Student: The target is an EF-hand domain-containing protein from Eurotatoria, possibly just one domain of it: MADLPSDKVDEAKQVFEVFDKKYEGKVDAFYIGDMLRSLGLYATQAECEKRGQTKKIGEKSIKVEEFLPIYSEFYKMPPKNFGTYEDFMEGLKLFDKESNGLMSLAELTQVLVAMAEKLDPQAVEEILRSTNTKDDAEGMFNYDVFVRALLQGPFPNEST

The starting binder is: NNPFFDDSVSEEEIARFEEVLSPMTFPIRLTLLVERSDPEEEGGRILRRAVRPVWRQVRRANQ

This is the structural model for those sequences.
């Protein structure tokens, strides 16, 4: 936590308090990644697990004094870009077998649950609802529309 | 070992796809954090205040 600006320390403490739902002065280590992402840091599950994130709720808790050094490590890392529209379209094109802008919704769901960051199935259902993503009679959907909706985010009517 | 790709997809293409897929979960997880929060609860307001500038950066990076 050495070398964090004081305003970043204050922001981290505020976010930590949001996750301290029971006001016990500790947060389940399962939520380390979510706290980092709320602070604007791109943190993969693997990177968080190397630094104390647990795979299940109920295994371990941390205090803010334990979280701040972790936040400092990610804050000092070279900035990572989360992907762009072009990156996401390149990736999803691998499932567009007819080269027509459509892919199987069932395949998207299965890939998000099973590969890379492994979202839980509930999270996938929620994001599909949030982006208003629905398949057609053949189980296909327009992934360009999905990517654009995802990148618009949860604050659609707000100015920059 | 990967059931989502037929044999014509190389290991390099699968690795590239996973590199792309991993960053996609960032806006997914962030959106869900916001949508699961209660905007009328103090914790929800704090979380949304913290996340909102991140989304402004996301939008600008994709303009």
């Amino acid at each position: 936590m050495a070398d964090l600006p004081s305003d970043k320390v204050d922001e981290a403490k505020q976010v930590f308090e949001v996750f301290d739902k029971k006001y016990e002065g500790k947060v389940d280590a399962f939520y380390i990644g979510d706290m980092l992402r709320s602070l604007g840091l791109y943190a993969t599950q693997a990177e968080c697990e190397k630094r104390g994130q647990t795979k299940k709720i109920g295994e371990k808790s941390i205090k803010v004094e334990e979280f701040l050094p972790i936040y400092s490590e990610f804050y000092k890392m070279p900035p990572k870009n989360f992907g762009t529209y072009e990156d996401f379209m390149e990736g999803l094109k691998l499932f567009d077998k007819e080269s027509n802008g459509l892919m199987s919704l069932a395949e998207l769901t299965q890939v998000l649950v099973a590969m890379a960051e492994k979202l839980d199935p509930q999270a996938v259902e929620e994001i599909l609802r949030s982006t208003n993503t629905k398949d057609d009679a053949e189980g296909m959907f327009n992934y360009d529309v999905f990517v654009r909706a995802l990148l618009q985010g949860p604050f659609p009517n707000e100015s920059t | 070992n990967n059931p989502f790709f037929d044999d014509s997809v190389s290991e390099e293409e699968i690795a590239r796809f996973e590199e792309v897929l991993s960053p996609m979960t960032f806006p997914i997880r962030l959106t869900l954090l916001v949508e699961r929060s209660d905007p009328e609860e103090e914790g929800g307001r704090i979380l949304r205040r913290a996340v909102r500038p991140v989304w402004r950066q996301v939008r600008r990076a994709n303009q």

Tutor: All the structures and binding effects here come from computation rather than measurement.

Student: Judge the p.Leu30Tyr/p.Val51Trp/p.Val58Tyr mutant: does predicted binding to the target drop?

Tutor: Yes, it drops sharply, so the starting design remains the running best. The contacts don't explain the loss. In the binder's first helix, Tyr30 adds a hydrogen bond to the backbone of target Arg37. In its second, Trp51 adds one to target Ser38, and Tyr58 reaches target Leu151 as well as Phe82. Three bulky aromatics may crowd the fit, but none can be singled out.

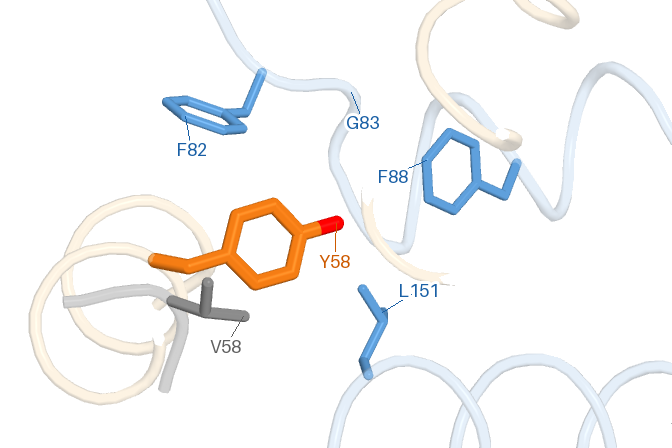
Close-up of p.Val58Tyr with target Phe82, Gly83, Phe88 and Leu151, the old side chain in gray, the new in orange and target residues in blue. In every panel, a dashed line is a polar contact in that particular model; the text counts only contacts that most of the models share.

Student: Give a verdict on p.Glu18Asp/p.Leu30Pro/p.Leu47His: tighter, looser or the same predicted binding?

Tutor: Much looser, and we drop it. Binder Glu18 originally rests against target Met115, Leu30 against target Arg37, and Leu47 grazes target Val18, Phe19 and Ser38. The mutant cannot be placed reliably, so its contacts are unknown. Proline is a plausible culprit, since it lacks the backbone hydrogen a helix needs, but the other replacements may contribute.

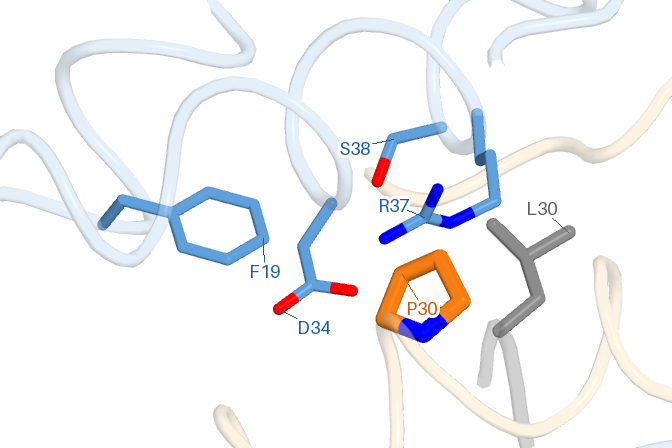
Close-up of p.Leu30Pro with target Phe19, Asp34, Arg37 and Ser38.

Student: What is expected to happen to binding if we go with p.Leu33Val?

Tutor: It's roughly unchanged, so Leu33 stays. This first-helix leucine touches target Phe19 and Asp34, while the shorter valine reaches only Asp34. Elsewhere, binder Arg29 gains a salt bridge to target Glu117. Either that compensates or the Phe19 contact matters little.

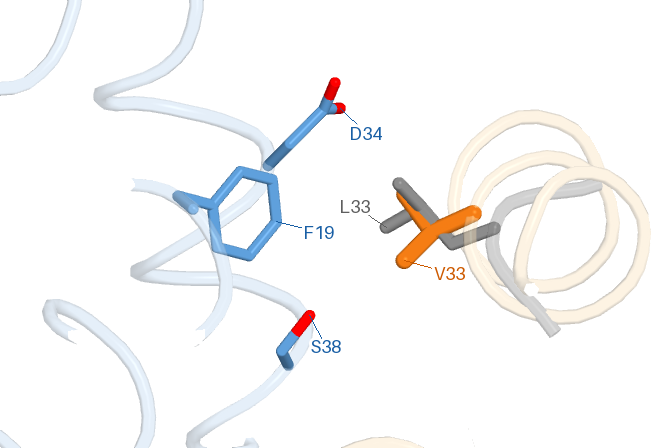
Close-up of p.Leu33Val with target Phe19, Asp34 and Ser38.

Student: Can you tell me whether p.Arg59Lys damages the modelled interface?

Tutor: No, binding likely holds, though with no gain we keep arginine. From the binder's second helix, Arg59 hydrogen-bonds to the backbone of target Gln152, Phe155 and Glu158. Lysine retains the Gln152 and Glu158 bonds and touches target Thr160. Either long, positive donor seems to suit this stretch.

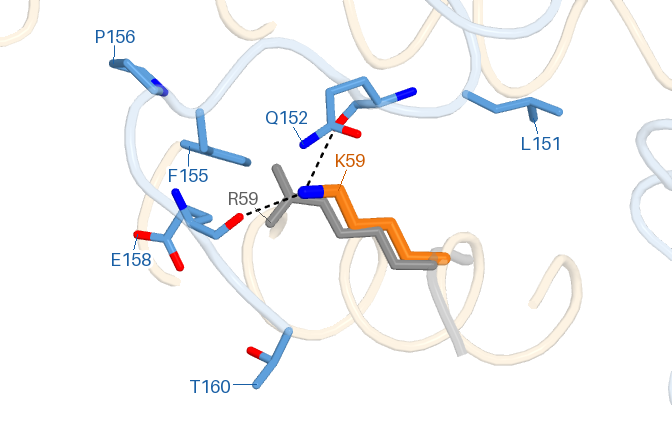
Close-up of p.Arg59Lys with target Gln152, Phe155, Glu158 and Thr160.

Student: Judge p.Phe4Gln/p.Val51Ile: does predicted binding drop?

Tutor: No, it climbs, and this mutant becomes the running best. Phe4, in the binder's opening loop, lies against target Gln110, Val111, Ala114 and Met115, whereas glutamine finds no lasting partner. Binder Val9 now meets target Glu107 and Gln110, and Ile51 keeps valine's contact with target Ser38. Isoleucine may fill that spot better without tryptophan's bulk, but the contacts give no clear reason for the gain, and neither replacement is tested alone.

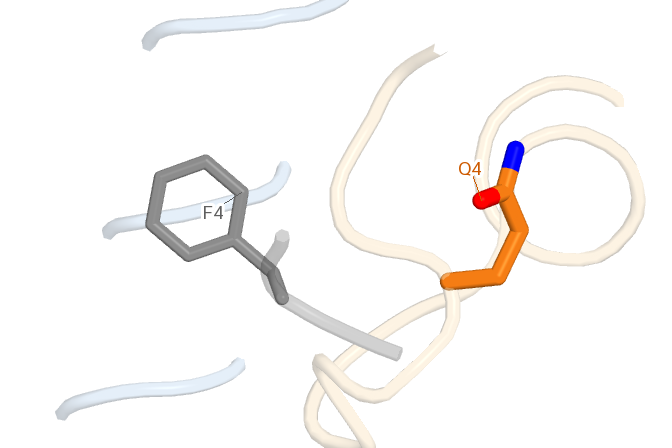
Close-up of p.Phe4Gln, with the old binder laid onto the new pose and no target residue near enough to draw.

Student: Your verdict on p.Leu21Arg/p.Arg56Glu: tighter, looser or the same in the prediction?

Tutor: Far looser, so neither is kept. Leu21, in the binder's first helix, nestles among target Leu108, Val111, Leu112 and Met115, and arginine holds none of them. A charge is probably unwelcome in that hydrophobic patch. In the second helix, Arg56 only brushes target Glu158, and glutamate loses even that, perhaps through repulsion. Leu21 looks like the larger loss, though that is an inference.

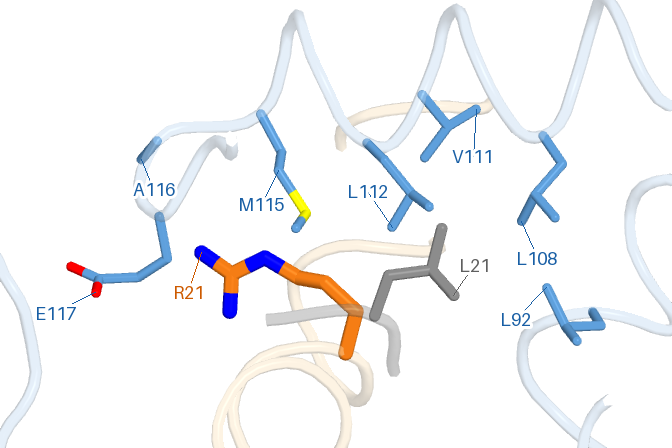
Close-up of p.Leu21Arg with target Leu108, Val111, Leu112 and Met115.

Student: What happens to predicted binding with p.Pro23Gln?

Tutor: It improves, and Gln23 joins the running best. Proline at this first-helix position touches just target Phe82. Glutamine also lies against target Tyr42, Gly83 and Phe88, and hydrogen-bonds to the backbone of target Asn81, while its own backbone bonds to Tyr42. This replacement comes alone, so it earns the credit. The likely reason is that it offers both reach and hydrogen-bond donors, which proline lacks.

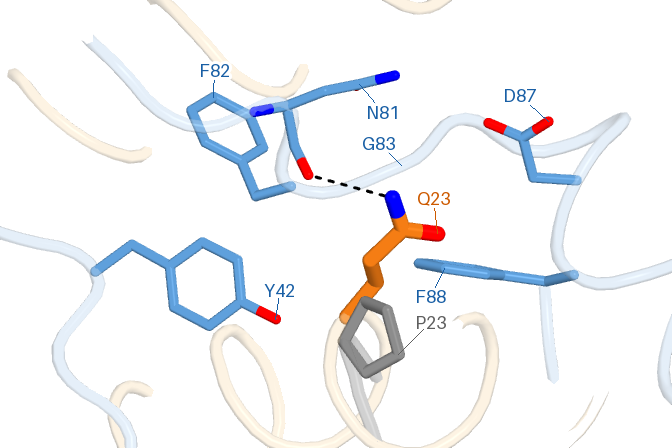
Close-up of p.Pro23Gln with target Tyr42, Asn81, Phe82, Gly83 and Phe88.

Student: Would p.Glu18Arg be expected to damage the interface?

Tutor: No, binding likely holds, and Glu18 stays. In the binder's first helix, glutamate leans on target Met115; arginine does too, and adds target Ala116. Reversing the charge makes so little difference that the contact probably relies on the side chain's carbon stem.

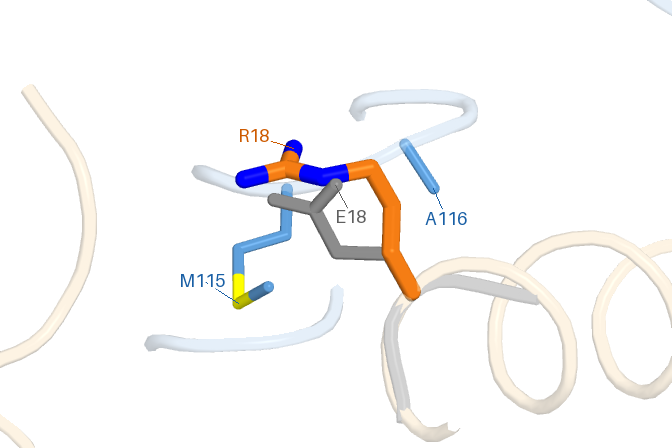
Close-up of p.Glu18Arg with target Met115 and Ala116.

Student: Judge p.Gln4Phe/p.Pro53Arg/p.Trp55Phe: does computed binding drop?

Tutor: No, it rises, and all three enter the running best. Binder Gln4 by now touches target Gln110, and restoring phenylalanine recovers target Val111, Ala114 and Met115 too. Arg53 only skims target Glu11, where proline has no stable contact, but removing proline may steady the binder's second helix. Phe55 covers the same target stretch as tryptophan, Leu151 through Phe155. The credit can't be divided, but the earlier gain evidently doesn't mean Phe4 is unwelcome.

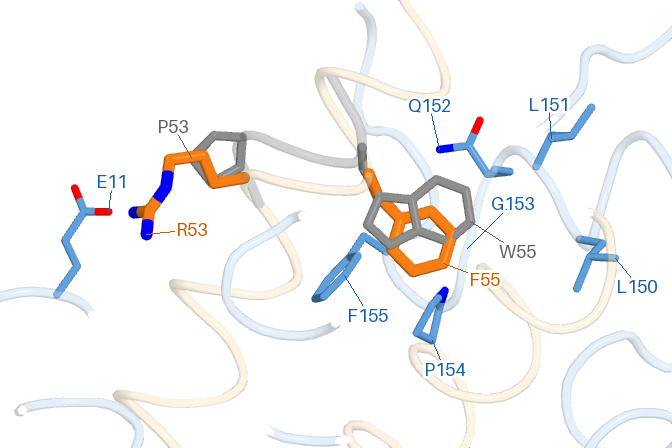
Close-up of p.Trp55Phe and p.Pro53Arg with target Glu11 and Leu150 through Phe155.

Student: And p.Ile28Lys: tighter, looser or the same predicted binding?

Tutor: Looser, so Ile28 stays. This first-helix isoleucine sits among target Leu119, Ile127 and Leu150. Lysine keeps both leucines and reaches target Leu112, but loses Ile127. Binder Ser22 also loses a hydrogen bond to target Tyr42, and binder Gln23 lets go of that tyrosine. Putting a charge among hydrophobic side chains probably costs energy and disturbs the nearby fit.

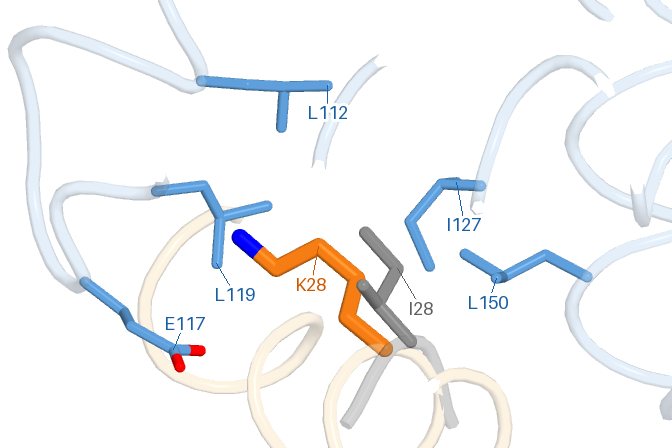
Close-up of p.Ile28Lys with target Leu112, Leu119, Ile127 and Leu150.

Student: What should we expect of binding if we go with p.Arg16Gln/p.Glu19Asn?

Tutor: Little change, and the running best stands. In the binder's first helix, Arg16 forms a salt bridge with target Asp87, and Glu19 just grazes target Tyr42. Neither new amide keeps a regular partner, and binder Val20 loses Asp87 as well. The bridge seems dispensable, perhaps because water competes for those charges.

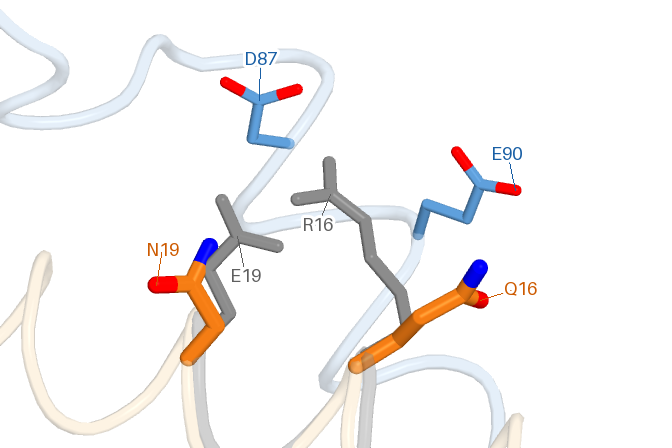
Close-up of p.Arg16Gln and p.Glu19Asn with target Asp87 and Glu90.

Student: Can you tell me whether p.Glu35Leu harms the predicted interface?

Tutor: No, binding likely holds, and we keep Glu35. This first-helix glutamate hydrogen-bonds to target Ser130. Leucine's side chain cannot, and makes only glancing contact with target Glu126 and Ser130. That bond apparently contributes little, and a hydrophobic substitute finds little to grip.

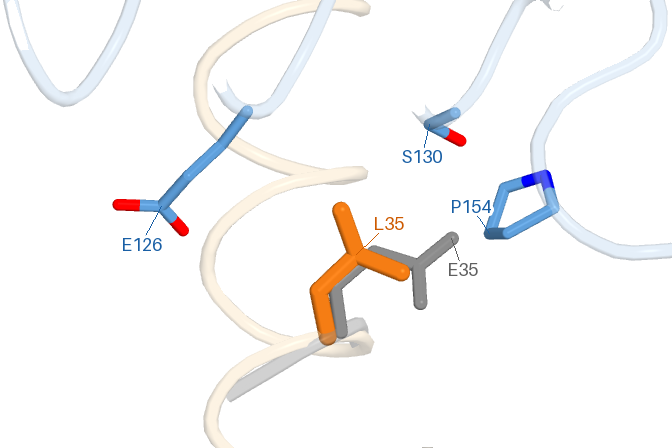
Close-up of p.Glu35Leu with target Glu126, Ser130 and Pro154.

Student: Judge p.Glu13Pro/p.Leu32Val/p.Leu47Tyr: does modelled binding drop?

Tutor: Yes, it drops, and the mutant is set aside. Binder Glu13 brushes target Leu94; proline loses that and may strain the first helix. Binder Leu32 touches target Ala123, Glu126 and Ile127, but valine falls short of Ile127. Binder Tyr47 meets target Val18 and Phe19, just as leucine does. Losing Ile127 echoes the Lys28 mutant, although here the blame can't be pinned on one replacement.

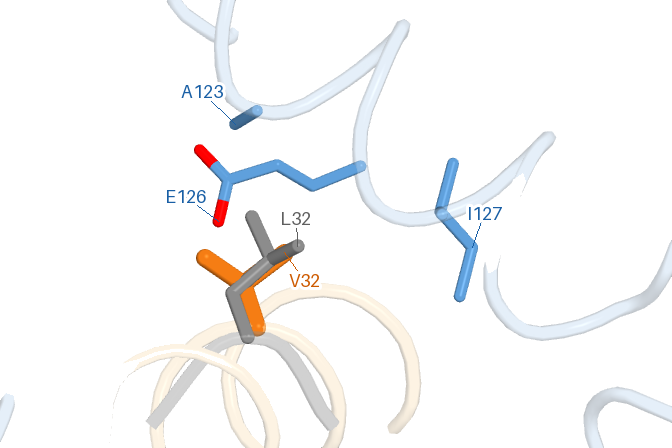
Close-up of p.Leu32Val with target Ala123, Glu126 and Ile127.

Student: Give a verdict on p.Gln23Pro/p.Ala50Leu/p.Arg53Lys: is it predicted tighter, looser or the same?

Tutor: Looser, so the running best is unchanged. Binder Pro23 still touches target Tyr42 and Phe82, but gives up Gly83, Phe88 and the hydrogen bonds to Tyr42 and Asn81. In the second helix, Leu50 skims target Val15 and Ser38 as alanine does, and Lys53 turns arginine's faint contact with target Glu11 into a salt bridge. Given glutamine's earlier solo gain, its removal probably outweighs that bridge.

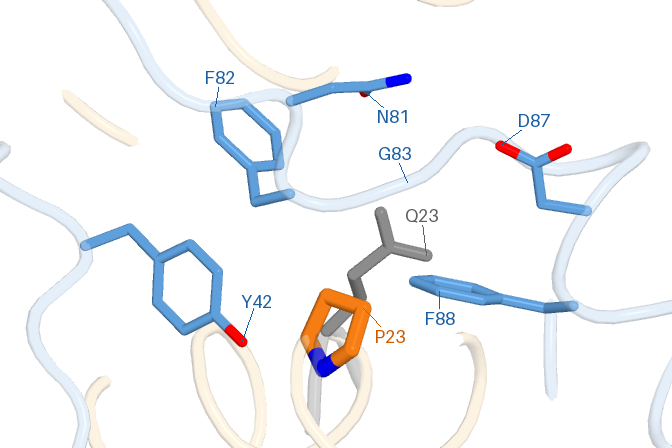
Close-up of p.Gln23Pro with target Tyr42, Asn81, Phe82, Gly83 and Phe88.

Student: What happens to computed binding with p.Glu13Asp/p.Pro27Met?

Tutor: It stays about level, and neither replacement is adopted. Binder Asp13 brushes target Leu94 as glutamate does, and binder Met27 meets target Leu150 as proline does. The longer methionine finds no new partner, and removing this first-helix proline brings no evident benefit, so prolines need judging site by site.

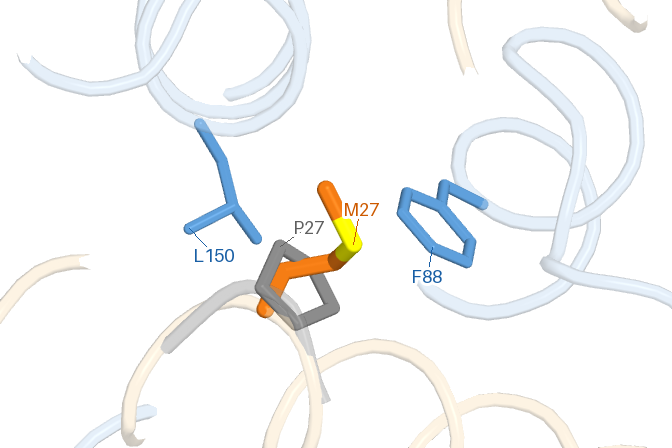
Close-up of p.Pro27Met with target Phe88 and Leu150.

Student: Would p.Arg16Phe/p.Gln23Pro/p.Phe55Trp damage the modelled interface?

Tutor: Yes, binding likely suffers, and we discard it. Binder Phe16 trades the salt bridge with target Asp87 for contact with target Leu94, which binder Phe5 loses. Binder Trp55 keeps phenylalanine's contacts and adds hydrogen bonds to the backbone of target Leu151 and Gln152. Binder Pro23 again forfeits glutamine's hydrogen bonds and wider reach, making it the likeliest cause, though not an isolated one.

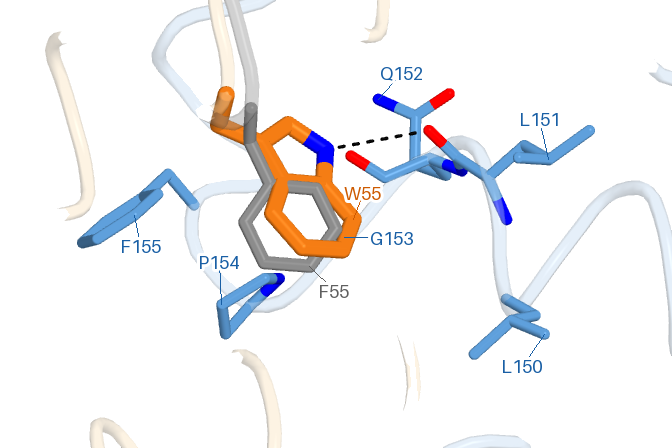
Close-up of p.Phe55Trp with target Leu150 through Phe155.

Student: Which design comes out best overall?

Tutor: The one carrying p.Pro23Gln/p.Val51Ile/p.Pro53Arg/p.Trp55Phe relative to the start, with Phe4 restored. It is predicted to bind far better than the starting design, and its interface is modelled with confidence.

Its sequence is: NNPFFDDSVSEEEIARFEEVLSQMTFPIRLTLLVERSDPEEEGGRILRRAIRRVFRQVRRANQ

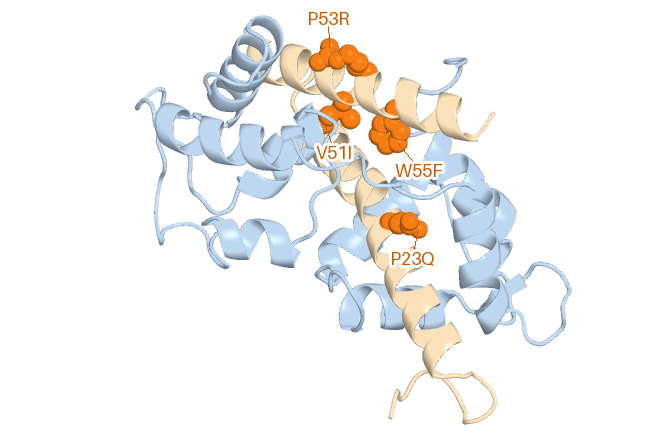
The whole final complex, with the target pale blue, the binder pale orange and side chains that differ from the start as orange spheres.

Student: So what does this target want from a binder?

Tutor: The predictions favor a broad hydrophobic face with well-placed hydrogen bonds. The clearest single-replacement evidence supports binder Gln23, reaching the target's Tyr42 and Asn81 to Gly83, and binder Ile28, among target Leu119, Ile127 and Leu150.

Mutants with several replacements suggest keeping binder Leu21 against target Val111 and Met115, Leu32 long enough to reach target Ile127, and a medium-sized Ile51 by target Ser38. The favored design also puts aromatics at binder positions 4, 5 and 17 around target Met115, at 26 by target Tyr42 and Phe82, and at 55 along target Leu151 to Phe155, though 5, 17 and 26 are never varied. Binder position 59 accepts arginine or lysine, while 18, 33 and 35 tolerate the substitutes tried.

The predictions argue against charges at binder positions 21 and 28, against proline at 23 and possibly 13 and 30, and against adding bulky aromatics at 30, 51 and 58 together. They also warn against trusting an extra salt bridge or hydrogen bond to make up for a poorer fit elsewhere.